Side chains at the interface of a minibinder and a HutD family protein

An isoleucine in a loop of the target was the most distinctive residue of this site, with side chains from both helices of the binder gathered around it. The target was a HutD family protein from Saprolegniaceae, possibly just one domain of it, and the binder had 63 residues. All structures and statements about binding here came from computation, and none from measurement.

Target sequence: MPEWQHAAFDDIEPTPWKNGGGETRQLVAWPSPDEWRVRVSIADVTQDGPFSAFDGIRRWFTVLSGDGVRLFDDVDIRVGDKLFEFDGGLAPPCVLLGSAVRDFNVMFREDDKAGRMQVTNAQATNSLYAIGARFVGLYSVDGGSMVVNGMESIKVAPMSLVWAEDASVELTFVANGHSAAYWLHLE

Starting binder sequence: NNSPTQIITLAYLREKLARVPEIARREARAEGDTTGALARRRARDFTGRVARAIEEGKIQVLR

Predicted starting complex, target first:
């Protein structure tokens, strides 16, 4: 059994932005905060403004609540849309389409030793085979259970991430509801 | 239209399966395995799961 970590939303204090336009909860910075290769975060955003540039970072983004955002002047992302994958070095303009939003972010450092990072819809495909995976996780808005190797069940709290490193497992997600959920898999 | 859950290459599969025994030994040791018997059983069981997933089309292996 891998050693599962549980980043529960309710246990994490948000960090306010310097400009006052939002706050961020970091769910994980793996393998460490100072030298992360995978970072997962939730932000509450109350004003327009461009994304920060992150050279060498692949980024996945979606909106979990609120009226959505416009990125790159022409890409609207609303609750229920599929994850938007882009080059983190681009720093797109971001305009709120209405009310404040809560968003979901996955960042992966793409360097010459990076490997393949995949972020996939766990509601569309509720199983994942991690074969010697460096990092594997499940994020779920509604929570539920993650069944490991058809045997042990791990409870997943709402708005929370469960994850492990160096795992060879079959995972099945049993969702509490229909809201967004994602597999995070660094091969 | 049935798509597989995951698509991988044969080279990737061989590379990753080679890590399975090491991972199984580490996990089994943390659970009190002193002989390696638990580690060998888990590595074998997981390799069998992957084989079945490929046979069932849940994992597609590209040549």
């Amino acid at each position: 059994m891998p050693e599962w970590q549980h980043a529960a939303f309710d246990d994490i204090e948000p960090t306010p932005w310097k400009n006052g336009g939002g706050e961020t909860r970091q769910l994980v910075a793996w393998p460490s905060p100072d030298e992360w290769r995978v970072r997962v975060s939730i932000a509450d955003v109350t004003q327009d403004g461009p994304f920060s540039a992150f050279d060498g970072i692949r980024r996945w983004f979606t909106v979990l609540s609120g009226d959505g955002v416009r990125l790159f002047d022409d890409v609207d992302i609303r609750v229920g849309d599929k994850l938007f994958e882009f080059d983190g070095g681009l720093a797109p303009p971001c305009v709120l389409l209405g009310s404040a939003v809560r968003d979901f972010n996955v960042m992966f450092r793409e360097d010459d030793k990076a490997g393949r990072m995949q972020v996939t819809n766990a509601q569309a495909t509720n199983s994942l085979y991690a074969i010697g995976a460096r990092f594997v996780g499940l994020y779920s808005v509604d929570g539920g259970s993650m069944v490991v190797n058809g045997m042990e069940s791990i409870k997943v709290a709402p708005m929370s991430l469960v994850w492990a490193e160096d795992a060879s497992v079959e995972l099945t997600f049993v969702a509490n509801g229909h809201s967004a959920a994602y597999w995070l898999h660094l091969e | 239209n049935n798509s597989p859950t995951q698509i991988i290459t044969l080279a990737y599969l061989r590379e990753k399966l080679a890590r399975v025994p090491e991972i199984a030994r580490r996990e089994a040791r943390a659970e009190g395995d002193t002989t390696g018997a638990l580690a060998r059983r888990r590595a074998r069981d997981f390799t069998g799961r992957v084989a079945r997933a490929i046979e069932e089309g849940k994992i597609q292996v590209l040549r």

That isoleucine, Ile131, met the binder's Lys16 and Leu17 from the first helix and Phe46 and Val50 from the second. Nearby, the target's Tyr129 lay against the binder's Gln6, Ala53, Lys58 and Ile59. Salt bridges joined the binder's Arg19 and Arg26 to the target's Asp166, and the binder's Arg49 to the target's Glu170. Each step made one replacement in the current lead, initially the starting design, and was compared with that lead.

The first step was A53D, and predicted binding was far weaker. Ala53, in the binder's second helix, had rested its methyl group against the target's Tyr129. With aspartate there, no reliable bound arrangement emerged, so the new contacts could not be read. A plausible inference was that a larger side chain, in this case also carrying a charge that needs water, fitted poorly against the ring.

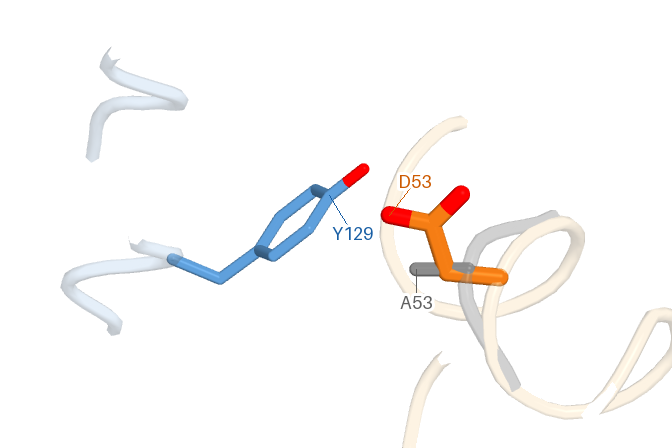
A53D beside the target's Tyr129, with the variant overlaid on the earlier design's pose, the old side chain gray, the new one orange and the target's residues blue. The close-ups each come from a single predicted structure, whose polar contacts are dashed; a bond that most other predictions lack is treated as absent in the text.

I8A left the prediction essentially unchanged. Ile8, in the binder's first strand, had only grazed the target's Arg116, and alanine made no lasting contact. The hydrogen bond from the binder's Ile7 backbone to Arg116 also disappeared, without evident cost. The starting design remained the current lead.

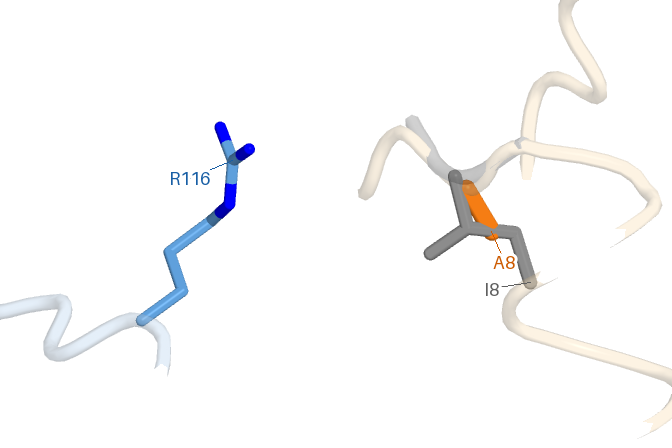
I8A and the target's Arg116.

With A53M, the design ranked far worse. Methionine replaced the small group against the target's Tyr129 with a long, flexible one, and again the binder could not be placed with confidence. Methionine is uncharged and often suits aromatic neighbors, so charge alone could not explain both results here. Lack of room was the likelier common cause.

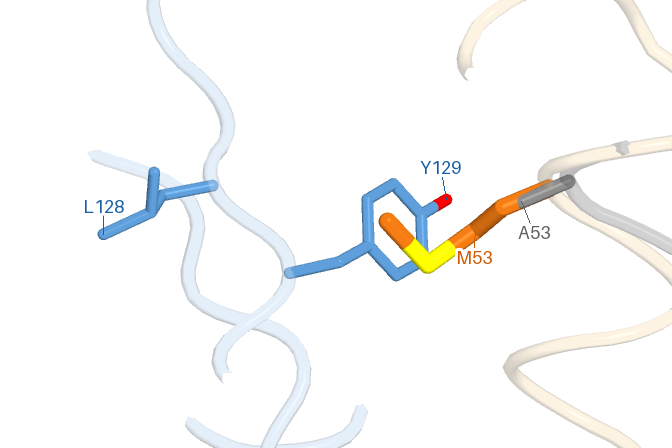
A53M near the target's Leu128 and Tyr129, with the variant overlaid on the earlier design's pose.

The replacement E31Y was predicted to weaken binding. Glu31, in the binder's first helix, had formed a hydrogen bond with the backbone of the target's Met1, whereas tyrosine found no stable partner. The bond from the binder's Ile7 to the target's Arg116 was lost too, but I8A had lost it harmlessly. This suggested that the carboxylate at the target's amino terminus was the more useful contact.

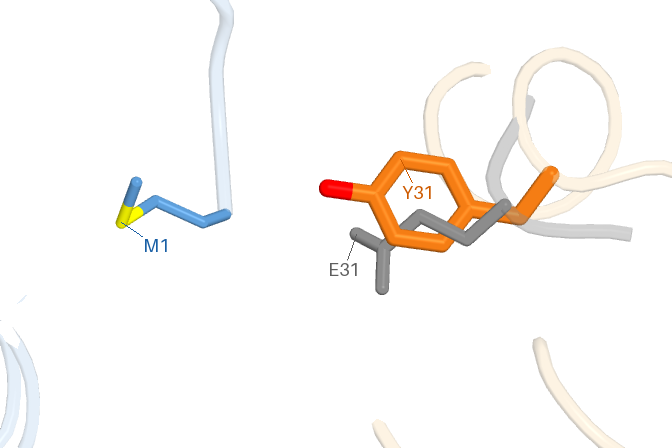
E31Y and the target's Met1.

K16Q came out ahead in the prediction and became the current lead. Lys16, in the binder's first helix, had lain against the target's Ile131, Gly132 and Glu187 and bonded to the Glu187 backbone, with its positive charge close to the target's Arg134. Glutamine still touched Ile131 and Glu187, but now hydrogen bonded to the backbone of Ile131 and Gly132. A neutral amide can both donate and accept hydrogen bonds, so it probably suited this loop better while avoiding repulsion from Arg134.

Other contacts shifted as well. The binder's Arg19 settled against the target's Gly132, itself approaching Arg134, and the binder's Arg49 reached the target's Tyr129 while giving up a bond to the Asn149 backbone. The binder's Ile7 and Lys58 lost their contacts. The predicted gain therefore could not be assigned to any single interaction.

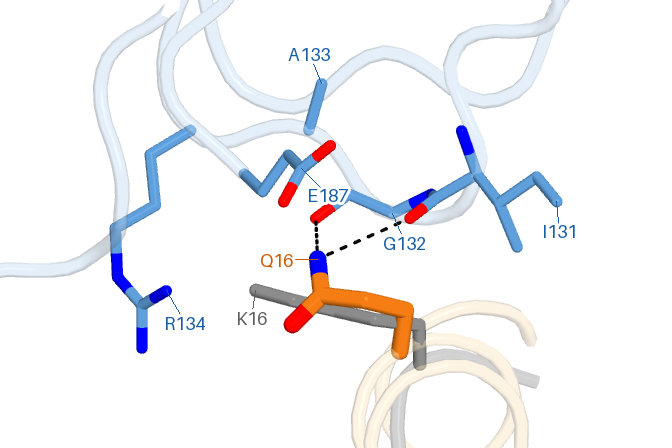
K16Q among the target's Ile131, Gly132, Ala133, Arg134 and Glu187.

Next came Y12R, which ranked better and was carried forward with Gln16 as the current lead. Tyr12, in the binder's first helix, had leaned on the target's Glu187. Arginine did the same, without a salt bridge, and brought positive charge near the target's Arg116 and Arg134, which would ordinarily be unfavorable. Elsewhere, the binder's Ile7 regained its backbone bond to Arg116 and its Lys58 returned to the target's Tyr129. The new side chain's own contacts did not explain the improvement.

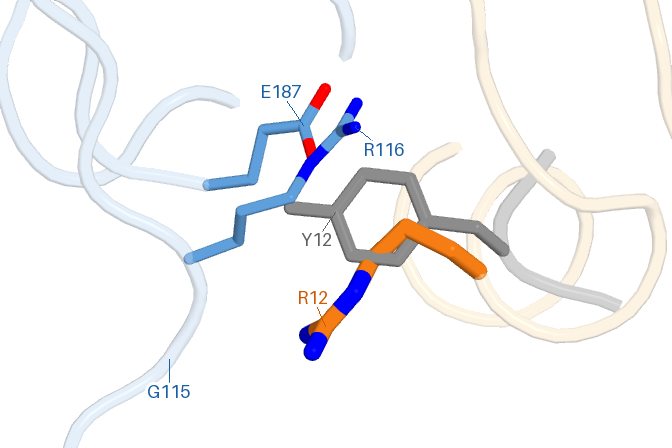
Y12R with the target's Gly115, Arg116 and Glu187.

Predicted binding held steady with I7L. This residue of the binder's first strand reached the target's Arg116 through its backbone, and leucine preserved that hydrogen bond. A main-chain contact can survive a change of side chain, as it did here. The current lead kept Ile7.

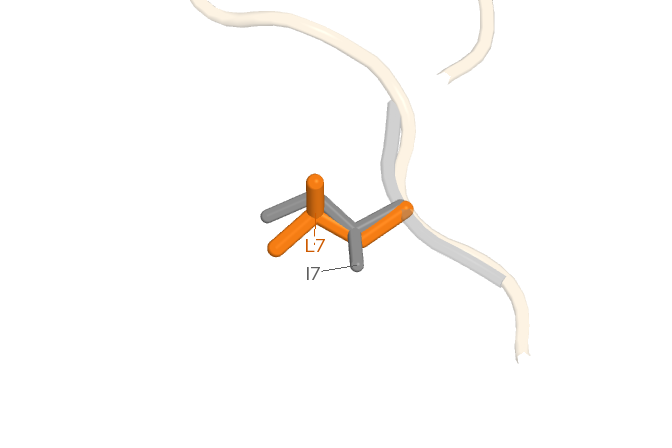
I7L, with no target residue near enough to be drawn.

E27L made no clear difference to the ranking and was not kept. Glu27, in the binder's first helix, had bonded to the backbone of the target's Met1 and pressed against Met1 and Pro2. Leucine, whose side chain cannot form hydrogen bonds, only brushed those residues and Asp166. The binder's Arg12 gained a salt bridge to the target's Glu187 and its Val20 met the target's Ser168, while its Arg19 and Ile23 each lost some packing. Either these changes balanced, or Glu27 had contributed little.

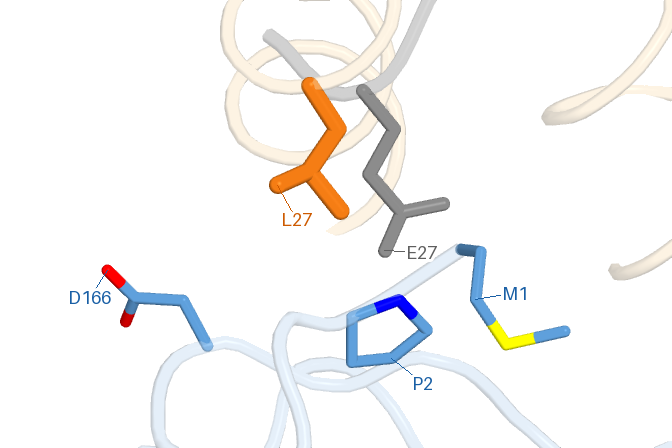
E27L near the target's Met1, Pro2 and Asp166.

The design carrying R42I ranked about level with the current lead and was set aside. Arg42, in the binder's second helix, had made only glancing contact with the target's Met1, and isoleucine made none that persisted. The binder's Glu27 also slipped away from the target's Pro2. Position 42 appeared to lie at the margin of the interface.

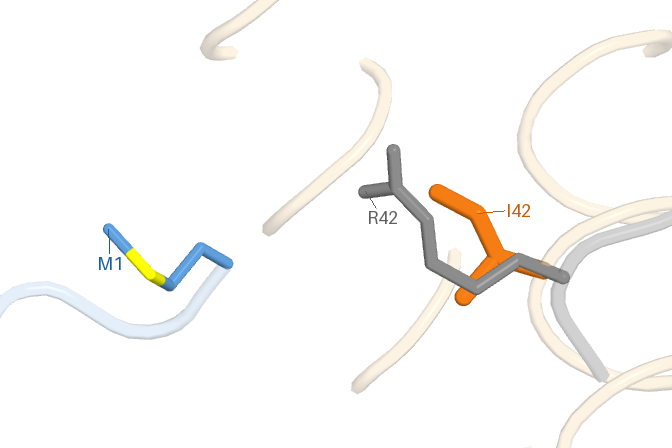
R42I and the target's Met1.

For I7M, predicted binding was much the same, and the current lead stood. The backbone bond to the target's Arg116 remained with methionine, as it had with leucine. A new contact between the binder's Leu13 and the target's Ile131 brought no evident benefit.

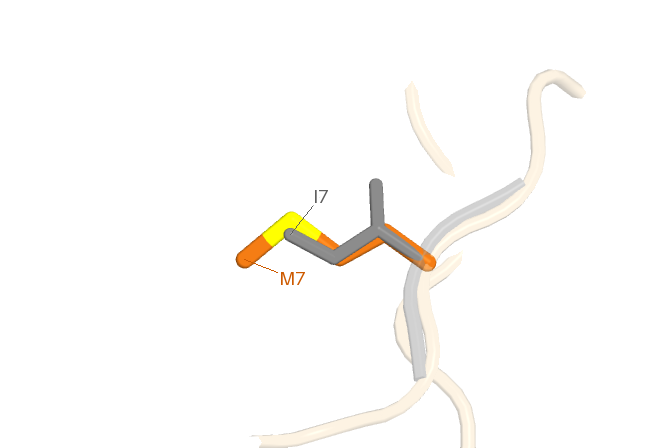
I7M, with no target residue close enough to show.

A53P came out behind in the prediction. Proline, like alanine, lay against the target's Tyr129, but the binder's Arg49, a helical turn away, lost its packing on the target's Tyr129, Asn149 and Glu170. A new salt bridge from the binder's Arg12 to the target's Glu187 did not compensate. Proline is bulkier than alanine and lacks the backbone hydrogen that a helix uses, so it may have both crowded this spot and distorted the helix.

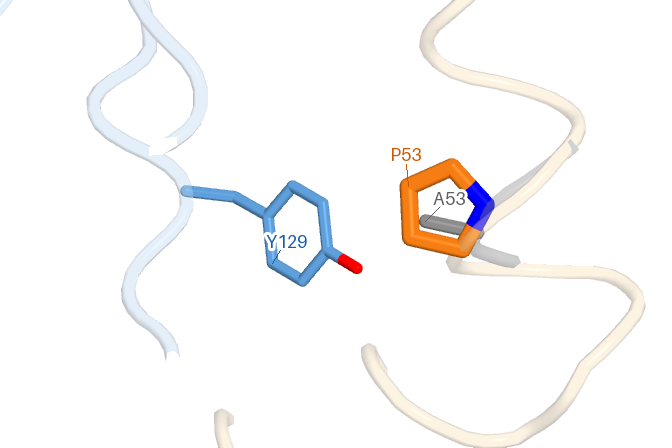
A53P beside the target's Tyr129.

I8L was predicted to weaken binding. In the current lead, Ile8 had lightly touched the target's Arg116 and Glu187, and leucine was similarly distant from Ile131 and Glu187. The larger changes were elsewhere in the binder. Gln16 lost its bond to the target's Ile131 backbone and gained one to Glu187, Arg12 stopped packing on Glu187, Ile7 lost its bond to Arg116, and Gln6 gained contact with Leu128. Since alanine had been tolerated at position 8 in the starting design, leucine's shape disturbing its neighbors seemed likelier than any need for isoleucine.

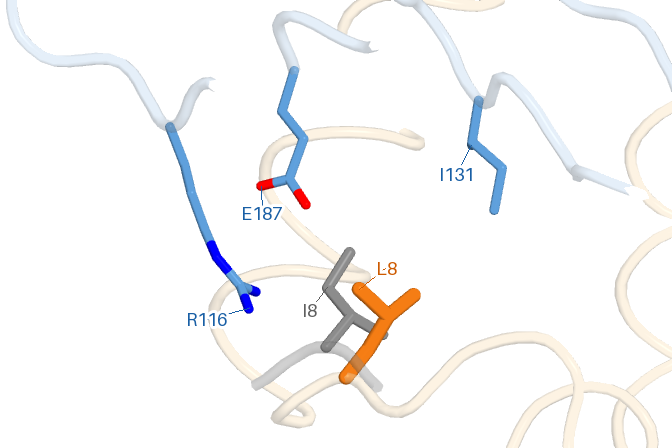
I8L with the target's Arg116, Ile131 and Glu187.

The ranking hardly moved with I7G, and Ile7 stayed. Even with no side chain, the residue kept its backbone bond to the target's Arg116. Together with leucine and methionine, glycine indicated that this side chain mattered little to the modelled interface.

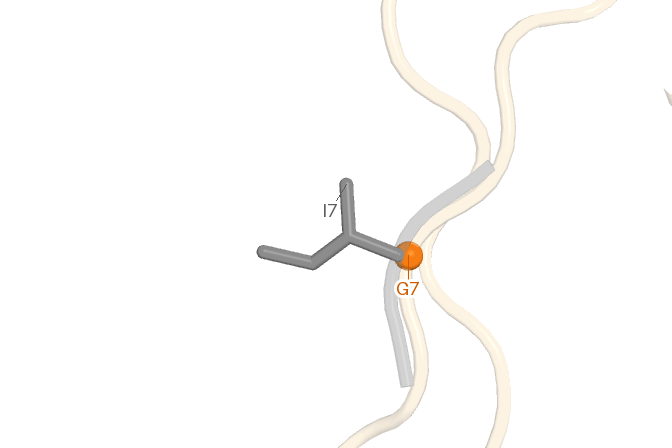
I7G, with no target residue within drawing distance.

With R12T, predicted binding was about equal, so the current lead retained Arg12. Threonine scarcely reached the target's Glu187 and removed the positive charge near Arg116 and Arg134, while the binder's Ile7 and Lys58 again lost their contacts. The earlier gain at this position thus seemed not to require arginine. It may have come from removing tyrosine, although the contacts did not show why.

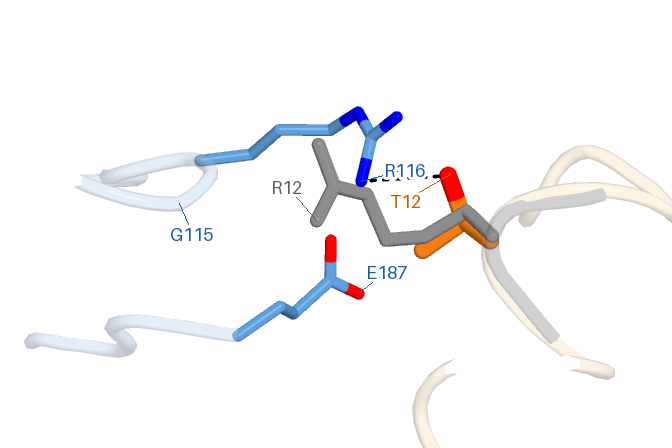
R12T with the target's Gly115, Arg116 and Glu187.

L17W ranked neither better nor worse and was not adopted. Leu17, in the binder's first helix, had lain against the target's Ile131, and tryptophan did likewise, with the binder's Leu13 joining in. This side of Ile131 apparently had room for a larger hydrophobic group but did not reward it.

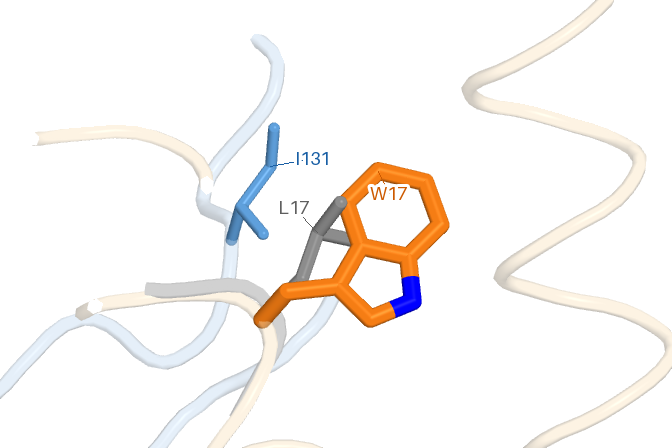
L17W against the target's Ile131.

The best design overall carried K16Q and Y12R. It ranked far better than the starting design, and its interface was predicted with confidence.

Final binder sequence: NNSPTQIITLARLREQLARVPEIARREARAEGDTTGALARRRARDFTGRVARAIEEGKIQVLR

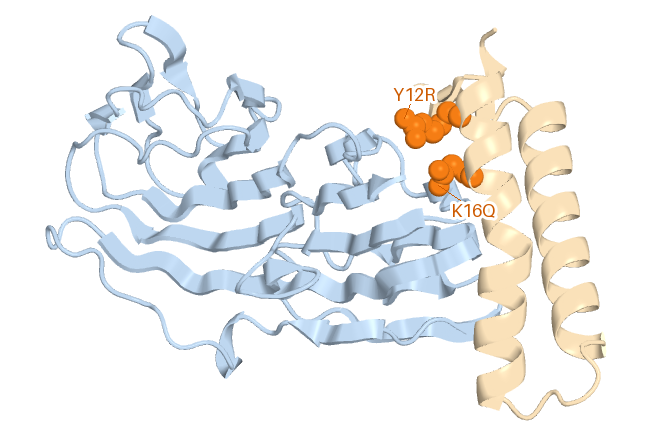
The whole final complex, with the target pale blue, the binder pale orange and the side chains that differ from the start as orange spheres.

For this target, the predictions favored hydrophobic cover for Ile131, supplied by the binder's Leu17, Phe46 and Val50, and close packing on Tyr129 from the binder's Gln6, Arg49, Ala53, Lys58 and Ile59. The binder's Arg19 and Arg26 paired with the target's Asp166, and its Arg49 with Glu170. Of these binder residues, only Leu17 and Ala53 were varied, so the others' importance rested on modelled contacts alone.

The clearest predicted preferences in the binder were a small alanine at position 53, a neutral glutamine at 16 to bond with the target's loop backbone, and glutamate at 31 to meet the target's Met1. Position 12 did about equally well with arginine or threonine, and positions 7, 17, 27 and 42 tolerated the replacements tried. The predictions argued against tyrosine at 12 or 31, lysine at 16, leucine at 8, proline at 53 and, above all, aspartate or methionine at 53, against the target's Tyr129.